# Mutating a nanobody against a Vibrio HPt domain-containing protein

Target, an HPt domain-containing protein from Vibrio: MVGEENVNEMLCGYRKSLLEALNKLSNAFCGNQVEVIHHISHTMKSSSRFVGADVLAFEFQKLEAATDNLTNVTQDTEFSISSINDQSKLLLDEINQYMNK

Starting nanobody, numbered sequentially along the chain: QVQLVESGGGLVQPGGSLRLSCVASGFDEFFFSLYAMGWFRQAPGKEREGLSRISLGSGSSTSYSDSVKGRFTISRDNAKNTVYLQMNSLKPEDTAVYYCARPAGRSVWDPNYNYWGQGTQVTVSS

The two are predicted to dock like this:
Amino acid sequence: MVGEENVNEMLCGYRKSLLEALNKLSNAFCGNQVEVIHHISHTMKSSSRFVGADVLAFEFQKLEAATDNLTNVTQDTEFSISSINDQSKLLLDEINQYMNK
Amino acid sequence: QVQLVESGGGLVQPGGSLRLSCVASGFDEFFFSLYAMGWFRQAPGKEREGLSRISLGSGSSTSYSDSVKGRFTISRDNAKNTVYLQMNSLKPEDTAVYYCARPAGRSVWDPNYNYWGQGTQVTVSS
């Protein structure tokens, strides 16, 4: 059973991982690194499920599936990343409010 | 709350040039860099027309409608949360209100854009 201090530590770790993932997705898109986008999506899907961020987990799952057999990034890839960025901003705001910061 | 504010419009003679700016507020530089941006225009009584798009990040990929290709250039400065449209060789047909927007779909021509500024008027007349 996770106490309030342990929940804050978990959310702080997730917040850091999410921000790093957003930056890596942007760089990978610009570099046409589809396999990197796929890997990040897979990892963040799992991390998001762990912390109960189900909407974001679903967004990462969609990007993971869309990039599974893709050879080059597309405008649909950019759109999917943009949607993840939107949901991430909402979640990060909620985490910050919860943590009184 | 994200807000987009266009500026730089005005009255110009045919053949002239203008540079439009679109400043995004409500984002820091990092989050601004995570979005593609586009320019549109709307003349009185007409549908909005997509003009140009710039990719997220450094803006390495750009695209243009046939009506402006070769005359207009889109660019971005993420440190200033700003997207630019350099308009050269302006024609009376370019008279419109110009808007910047964040694209919601596959291309700048996609009708599902989420955010629009208030627009800036460009009038090309002798």
């Amino acid at each position: 059973m996770v106490g309030e201090e342990n929940v804050n530590e978990m959310l702080c770790g997730y917040r850091k991982s999410l921000l790093e993932a957003l930056n890596k997705l942007s760089n990978a898109f610009c570099g046409n690194q589809v396999e990197v986008i796929h890997h990040i999506s897979h990892t963040m899907k799992s991390s998001s499920r762990f912390v109960g961020a189900d909407v974001l987990a679903f967004e990462f799952q969609k990007l993971e599936a869309a990039t599974d057999n893709l050879t080059n990034v597309t405008q649909d890839t950019e759109f999917s990343i943009s949607s993840i960025n939107d949901q991430s901003k909402l979640l990060l705001d909620e985490i910050n409010q919860y943590m009184n910061k | 709350q994200v807000q987009l504010v266009e500026s730089g419009g005005g009255l110009v003679q045919p053949g002239g040039s203008l540079r439009l700016s679109c400043v995004a507020s409500g984002f820091d530089e990092f989050f601004f860099s995570l979005y593609a941006m586009g320019w549109f225009r709307q003349a009185p009584g007409k549908e909005r027309e997509g003009l140009s798009r710039i990719s997220l990040g450094s803006g390495s990929s750009t695209s243009y409608s046939d009506s402006v290709k070769g005359r207009f250039t889109i660019s971005r400065d993420n440190a200033k949360n700003t997207v630019y449209l350099q308009m050269n060789s302006l024609k009376p047909e370019d008279t419109a209100v110009y808007y910047c927007a964040r694209p919601a779909g596959r291309s700048v021509w996609d009708p599902n854009y989420n955010y629009w500024g208030q627009g800036t008027q460009v009038t090309v007349s002798s």

All structures and outcomes here are computed predictions, not experimental measurements.

## F31W, S61T and V108R

Binder F31, in CDR1, rests against target L22, K89 and L92. Binder S61 and V108 make no lasting contact. Is the binder improved by these mutations?

Result: It appears so, by a large predicted margin, and this becomes the working design. W31 keeps the same partners, T61 stays uninvolved and R108 grazes target Q75. The larger ring may cover the leucines and the lysine's hydrocarbon stem better, but no mutation is isolated.

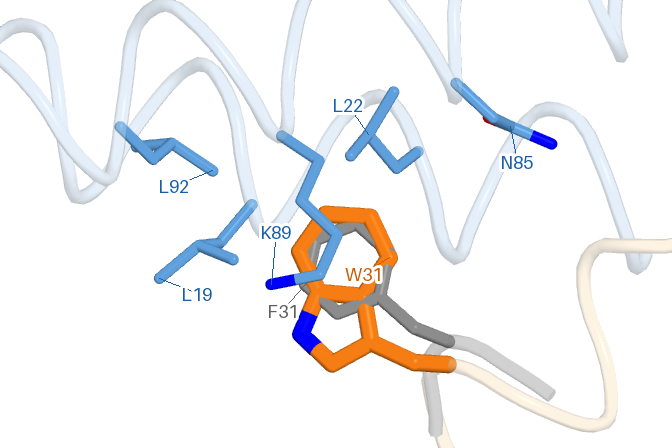
F31W beside target L19, L22, K89 and L92, with the old side chain gray, the new one orange and target residues blue. Throughout, dashed lines are the polar contacts of just the one model drawn; the text follows the consensus of the predictions, so the two can differ.

## W31F and Y35S

Binder W31 contacts target L22, K89 and L92, while Y35 lies against target N85 and hydrogen-bonds to D86. Is this variant an improvement over the working design?

Result: No, it is a large predicted step backward. No reliable binding arrangement emerges, so we can only infer that shrinking both aromatic residues removes too much contact surface.

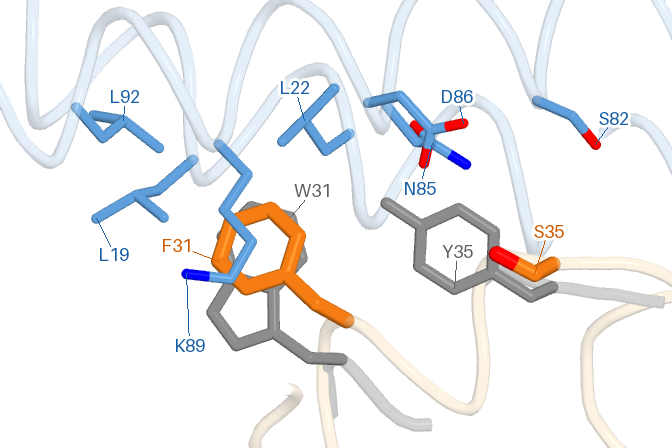
W31F and Y35S near target L22, N85, D86, K89 and L92.

## S107R and P111T

Neither S107 nor P111, in the binder's CDR3, consistently touches the target. Could these mutations weaken the interaction?

Result: Unlikely; they are predicted to strengthen it, and both join the working design. R107 makes a backbone hydrogen bond to target Q75, while T111 finds no steady partner. Because the bond uses the backbone, the gain may reflect loop shape more than added charge.

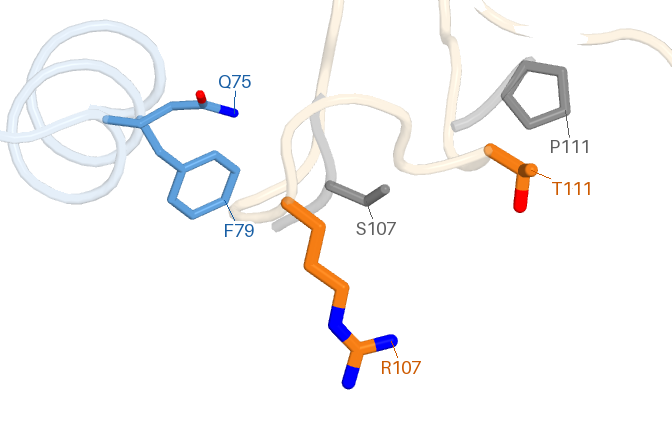
S107R and P111T with target Q75 and F79.

## W31F and L56I

Binder W31 covers target L22, K89 and L92. In CDR2, L56 nestles among target S26, F29, E78 and I81, with a backbone hydrogen bond to E78. Do these mutations improve the binder?

Result: It appears not; predicted binding worsens sharply. F31 retains its partners and adds target L19, while I56 keeps the bond but loses target S26. Binder Y35 and R107 also lose hydrogen bonds, suggesting that the altered shapes disturb the wider fit.

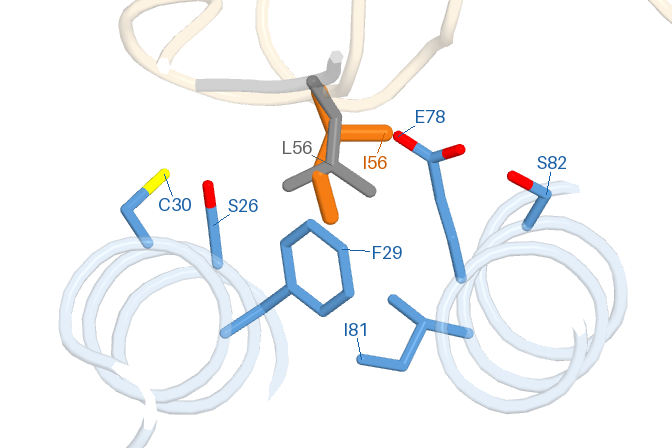
L56I among target S26, F29, E78 and I81.

## W31L and L34T

Binder W31 and L34 both lean on target L22, and L34 also holds target N85 through packing and a backbone hydrogen bond. Does this variant improve on the working design?

Result: No, it is computed to be far worse, and the binder cannot be placed with confidence. Two smaller side chains, one of them polar, may leave target L22 poorly covered.

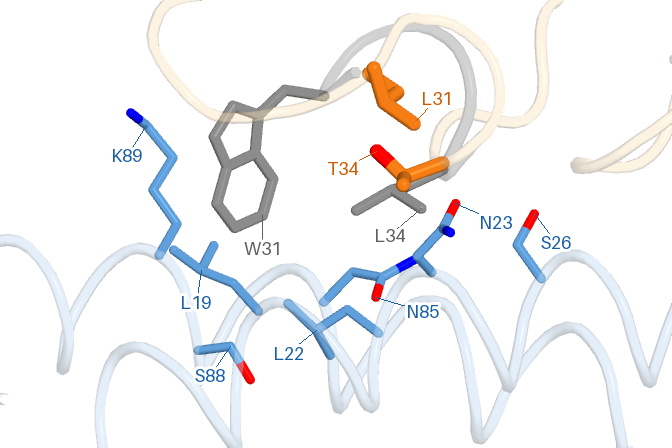
W31L and L34T near target L22, N85 and K89.

## R106Y and R108L

In CDR3, binder R106 lies against target F79 and forms a salt bridge with D76. Binder R108 just reaches target Q75. Could these mutations weaken the interaction?

Result: Yes, weaker binding is predicted. Y106 still meets target F79 but loses D76, and L108 has no steady contact. A neutral ring cannot replace the charge pairing, which may explain part of the decline.

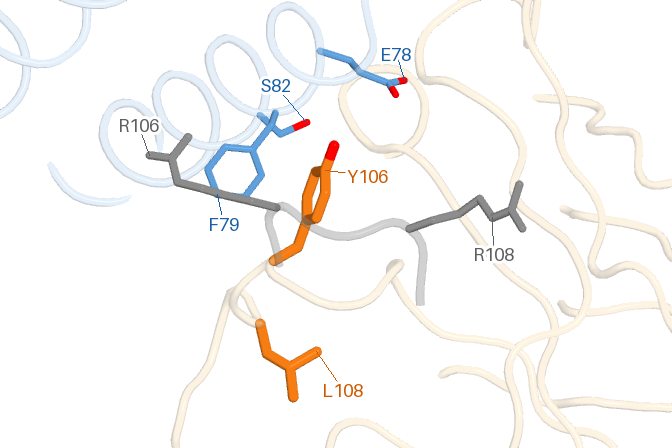
R106Y and R108L with target E78, F79 and S82, the old binder overlaid on the new pose.

## Y35R and G105M

Binder Y35 spans target S82, N85 and D86, hydrogen-bonding to D86's side chain and backbone. Binder G105 skims target Q75 and F79. Is the binder improved by this pair?

Result: It appears not; modelled binding worsens. R35 forms a salt bridge with target D86 and M105 meets target S82, but the tyrosine's packing and some CDR3 contacts disappear. The new charge pair apparently does not compensate.

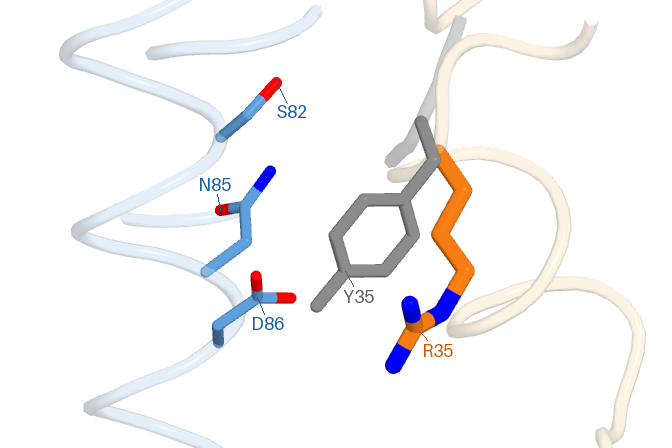
Y35R beside target S82, N85 and D86.

## Y35H and R108S

Binder Y35 lies along target S82, N85 and D86, and R108 brushes target Q75. Is this variant better than the working design?

Result: No, it is a predicted step backward. H35 only grazes target S82 and D86, and S108 has no regular partner. Histidine may be too short to reproduce the bonds made by tyrosine.

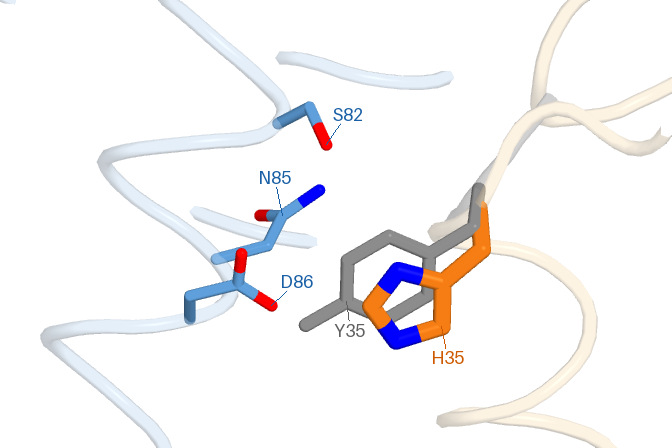
Y35H beside target S82, N85 and D86.

## W31F, R108L and Y113A

Binder W31 sits on target L22, K89 and L92, R108 skims target Q75, and binder Y113 makes no lasting contact. Could these mutations weaken binding?

Result: Yes, they are expected to weaken it greatly. F31 keeps target L92 and gains packing and a backbone hydrogen bond with N85, but loses L22 and K89. Neither L108 nor A113 engages the target. Poorer coverage by the smaller ring plausibly contributes.

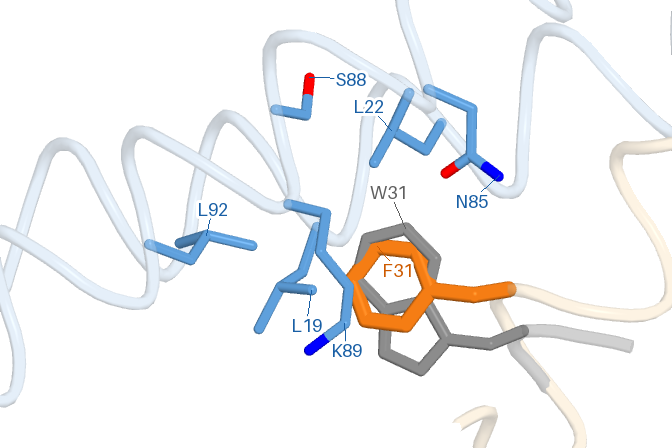
W31F with target L22, N85, K89 and L92.

## W31F and R108L

Here binder Y113 stays, and the mutations affect only W31, on target L22, K89 and L92, and R108, near target Q75. Is the binder improved?

Result: It appears not; predicted binding is again much worse. F31 holds target K89 and L92 but loses L22, and L108 has no steady contact. The large decline therefore does not require Y113A.

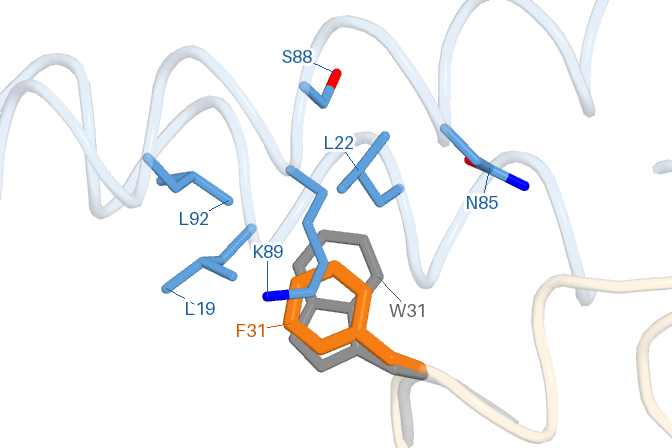
W31F with target L22, K89 and L92.

## W31F, L56G and R108L

Binder W31 covers the patch around target L22, L56 fills the space by target S26, F29, E78 and I81, and R108 grazes target Q75. Is this variant an improvement?

Result: No, it is a major predicted setback, and the binder shifts position. F31 now meets target L22 and N85, G56 scarcely reaches target F29 and E78, and L108 lacks a partner. Removing the leucine side chain at 56 probably costs an anchor.

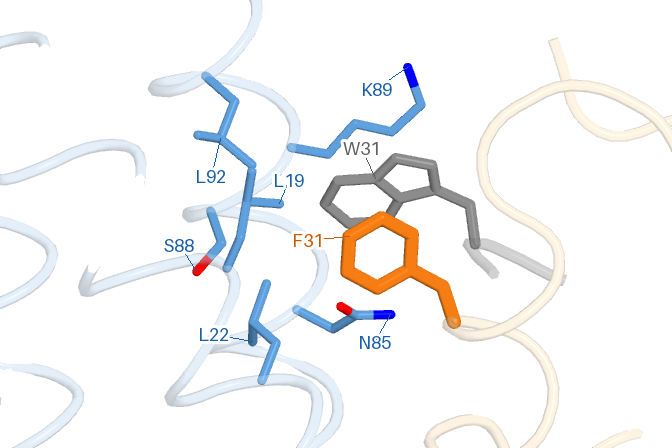
W31F with target L22, N85, K89 and L92.

## W31F, R108L and T111P

Binder W31 rests on target L22, K89 and L92, R108 brushes target Q75, and binder T111 has no consistent contact. Could these mutations weaken the interaction?

Result: Yes, a large loss is predicted, with no dependable pose to explain it. W31F and R108L already fare badly together, so the effect of restoring proline is unclear.

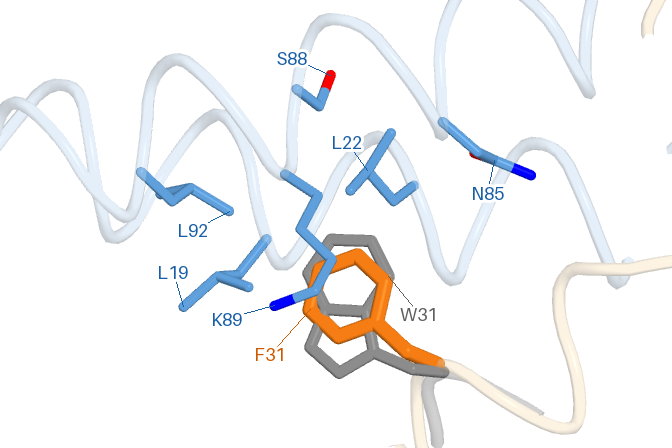
W31F near target L19, L22, K89 and L92.

## L34V and S60G

Binder L34 touches target L22 and N85, while S60, in CDR2, just reaches target C30. Do these mutations improve the binder?

Result: It appears not; computed binding falls steeply. V34 preserves the packing and backbone bond with target N85 but loses L22, and G60 makes no steady contact. Valine may be too short to span both partners.

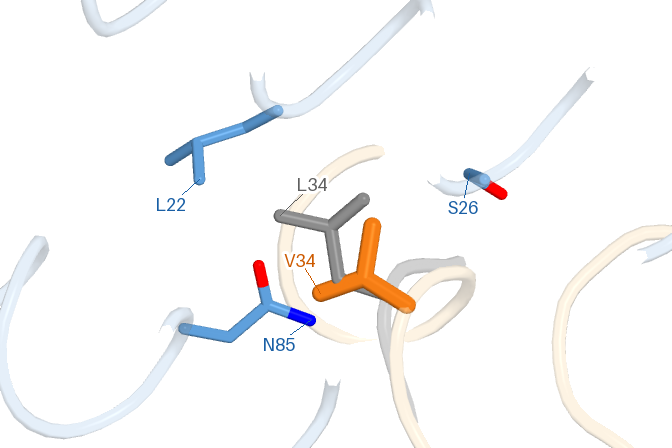
L34V with target L22, S26 and N85.

## F27L, L34W and G57N

Binder F27 leans on target K89, L34 meets target L22 and N85, and G57 skims target S26 and C30. Does this variant improve on the working design?

Result: No, it is predicted to be much worse. N57 gains hydrogen bonds to target S26 and N27, and W34 keeps leucine's partners. However, L27 hardly reaches target K89, and binder W31 loses target L22. The bulky W34 may crowd its neighbours.

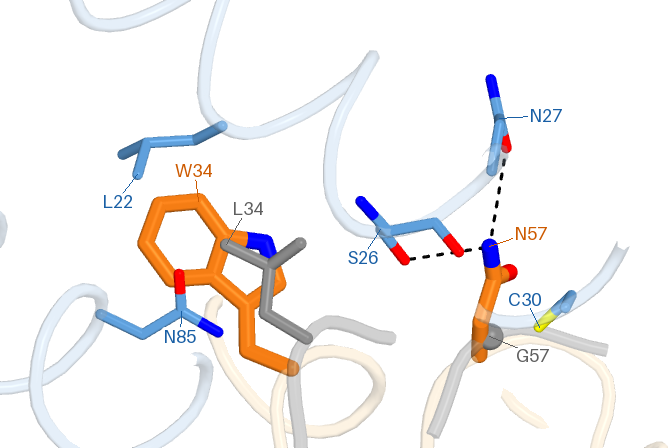
L34W and G57N with target L22, S26, N27, C30 and N85.

## L34N and G105N

Binder L34 bridges target L22 and N85, and G105 lightly touches target Q75 and F79. Could two asparagines weaken the interaction?

Result: Yes, they are predicted to weaken it severely, and no trustworthy pose emerges. A polar amide probably suits target L22 poorly, though binder N105 may also contribute.

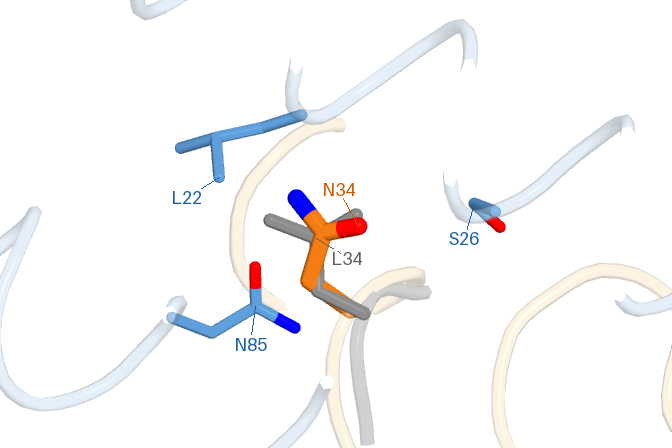
L34N with target L22, S26 and N85.

## R53T and R108N

In CDR2, binder R53 rests on target Q75 and forms a salt bridge with E78. Binder R108 grazes the same glutamine. Is the binder improved by these mutations?

Result: It appears not; predicted binding worsens. Neither new residue keeps a steady contact, and binder R106 loses target D76 and F79. Removing positive charge probably loosens the hold on this acidic stretch.

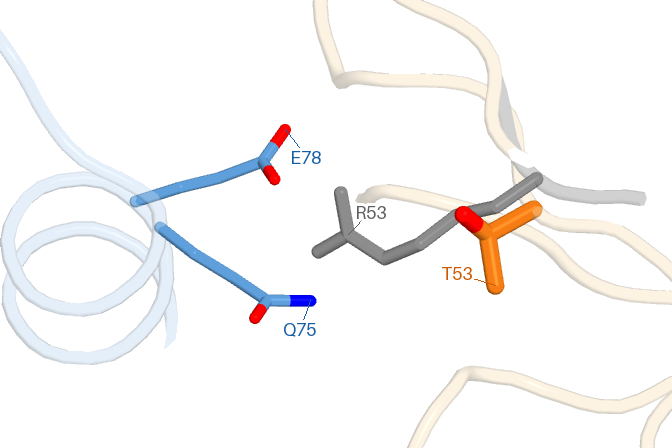
R53T with target Q75 and E78.

## The final design

The best design combines F31W, S61T and V108R with S107R and P111T. Its predicted binding is far better than the starting nanobody's, with moderate confidence in the modelled interface.

Final sequence: QVQLVESGGGLVQPGGSLRLSCVASGFDEFWFSLYAMGWFRQAPGKEREGLSRISLGSGSTTSYSDSVKGRFTISRDNAKNTVYLQMNSLKPEDTAVYYCARPAGRRRWDTNYNYWGQGTQVTVSS

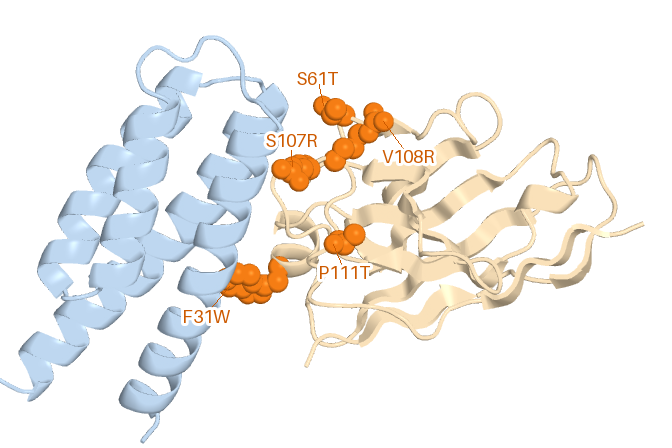
The final complex, with the target pale blue, the binder pale orange and side chains that differ from the start as orange spheres.

## What this target wants from a binder

Every variant combines mutations, so preferences at single positions are inferences.

In CDR1, the predictions favor a broad tryptophan ring at 31 over target L22, K89 and L92, a medium-sized hydrophobic leucine at 34 between target L22 and N85, and a tyrosine at 35 that both packs and hydrogen-bonds with target D86. In CDR2, they favor leucine at 56 against target S26, F29, E78 and I81.

Arginines at binder positions 53, 102 and 106 pair with target E78, D86 and D76, respectively, although 102 is never varied. Binder R107 and R108, near target Q75, also appear worth keeping, even though R108's faint contact explains little.

The predictions argue against shrinking the side chains at 31, 35 or 56, making 34 shorter, bulkier or polar, and removing arginines that face the acidic residues. They also disfavor gaining polar contacts at the expense of existing packing.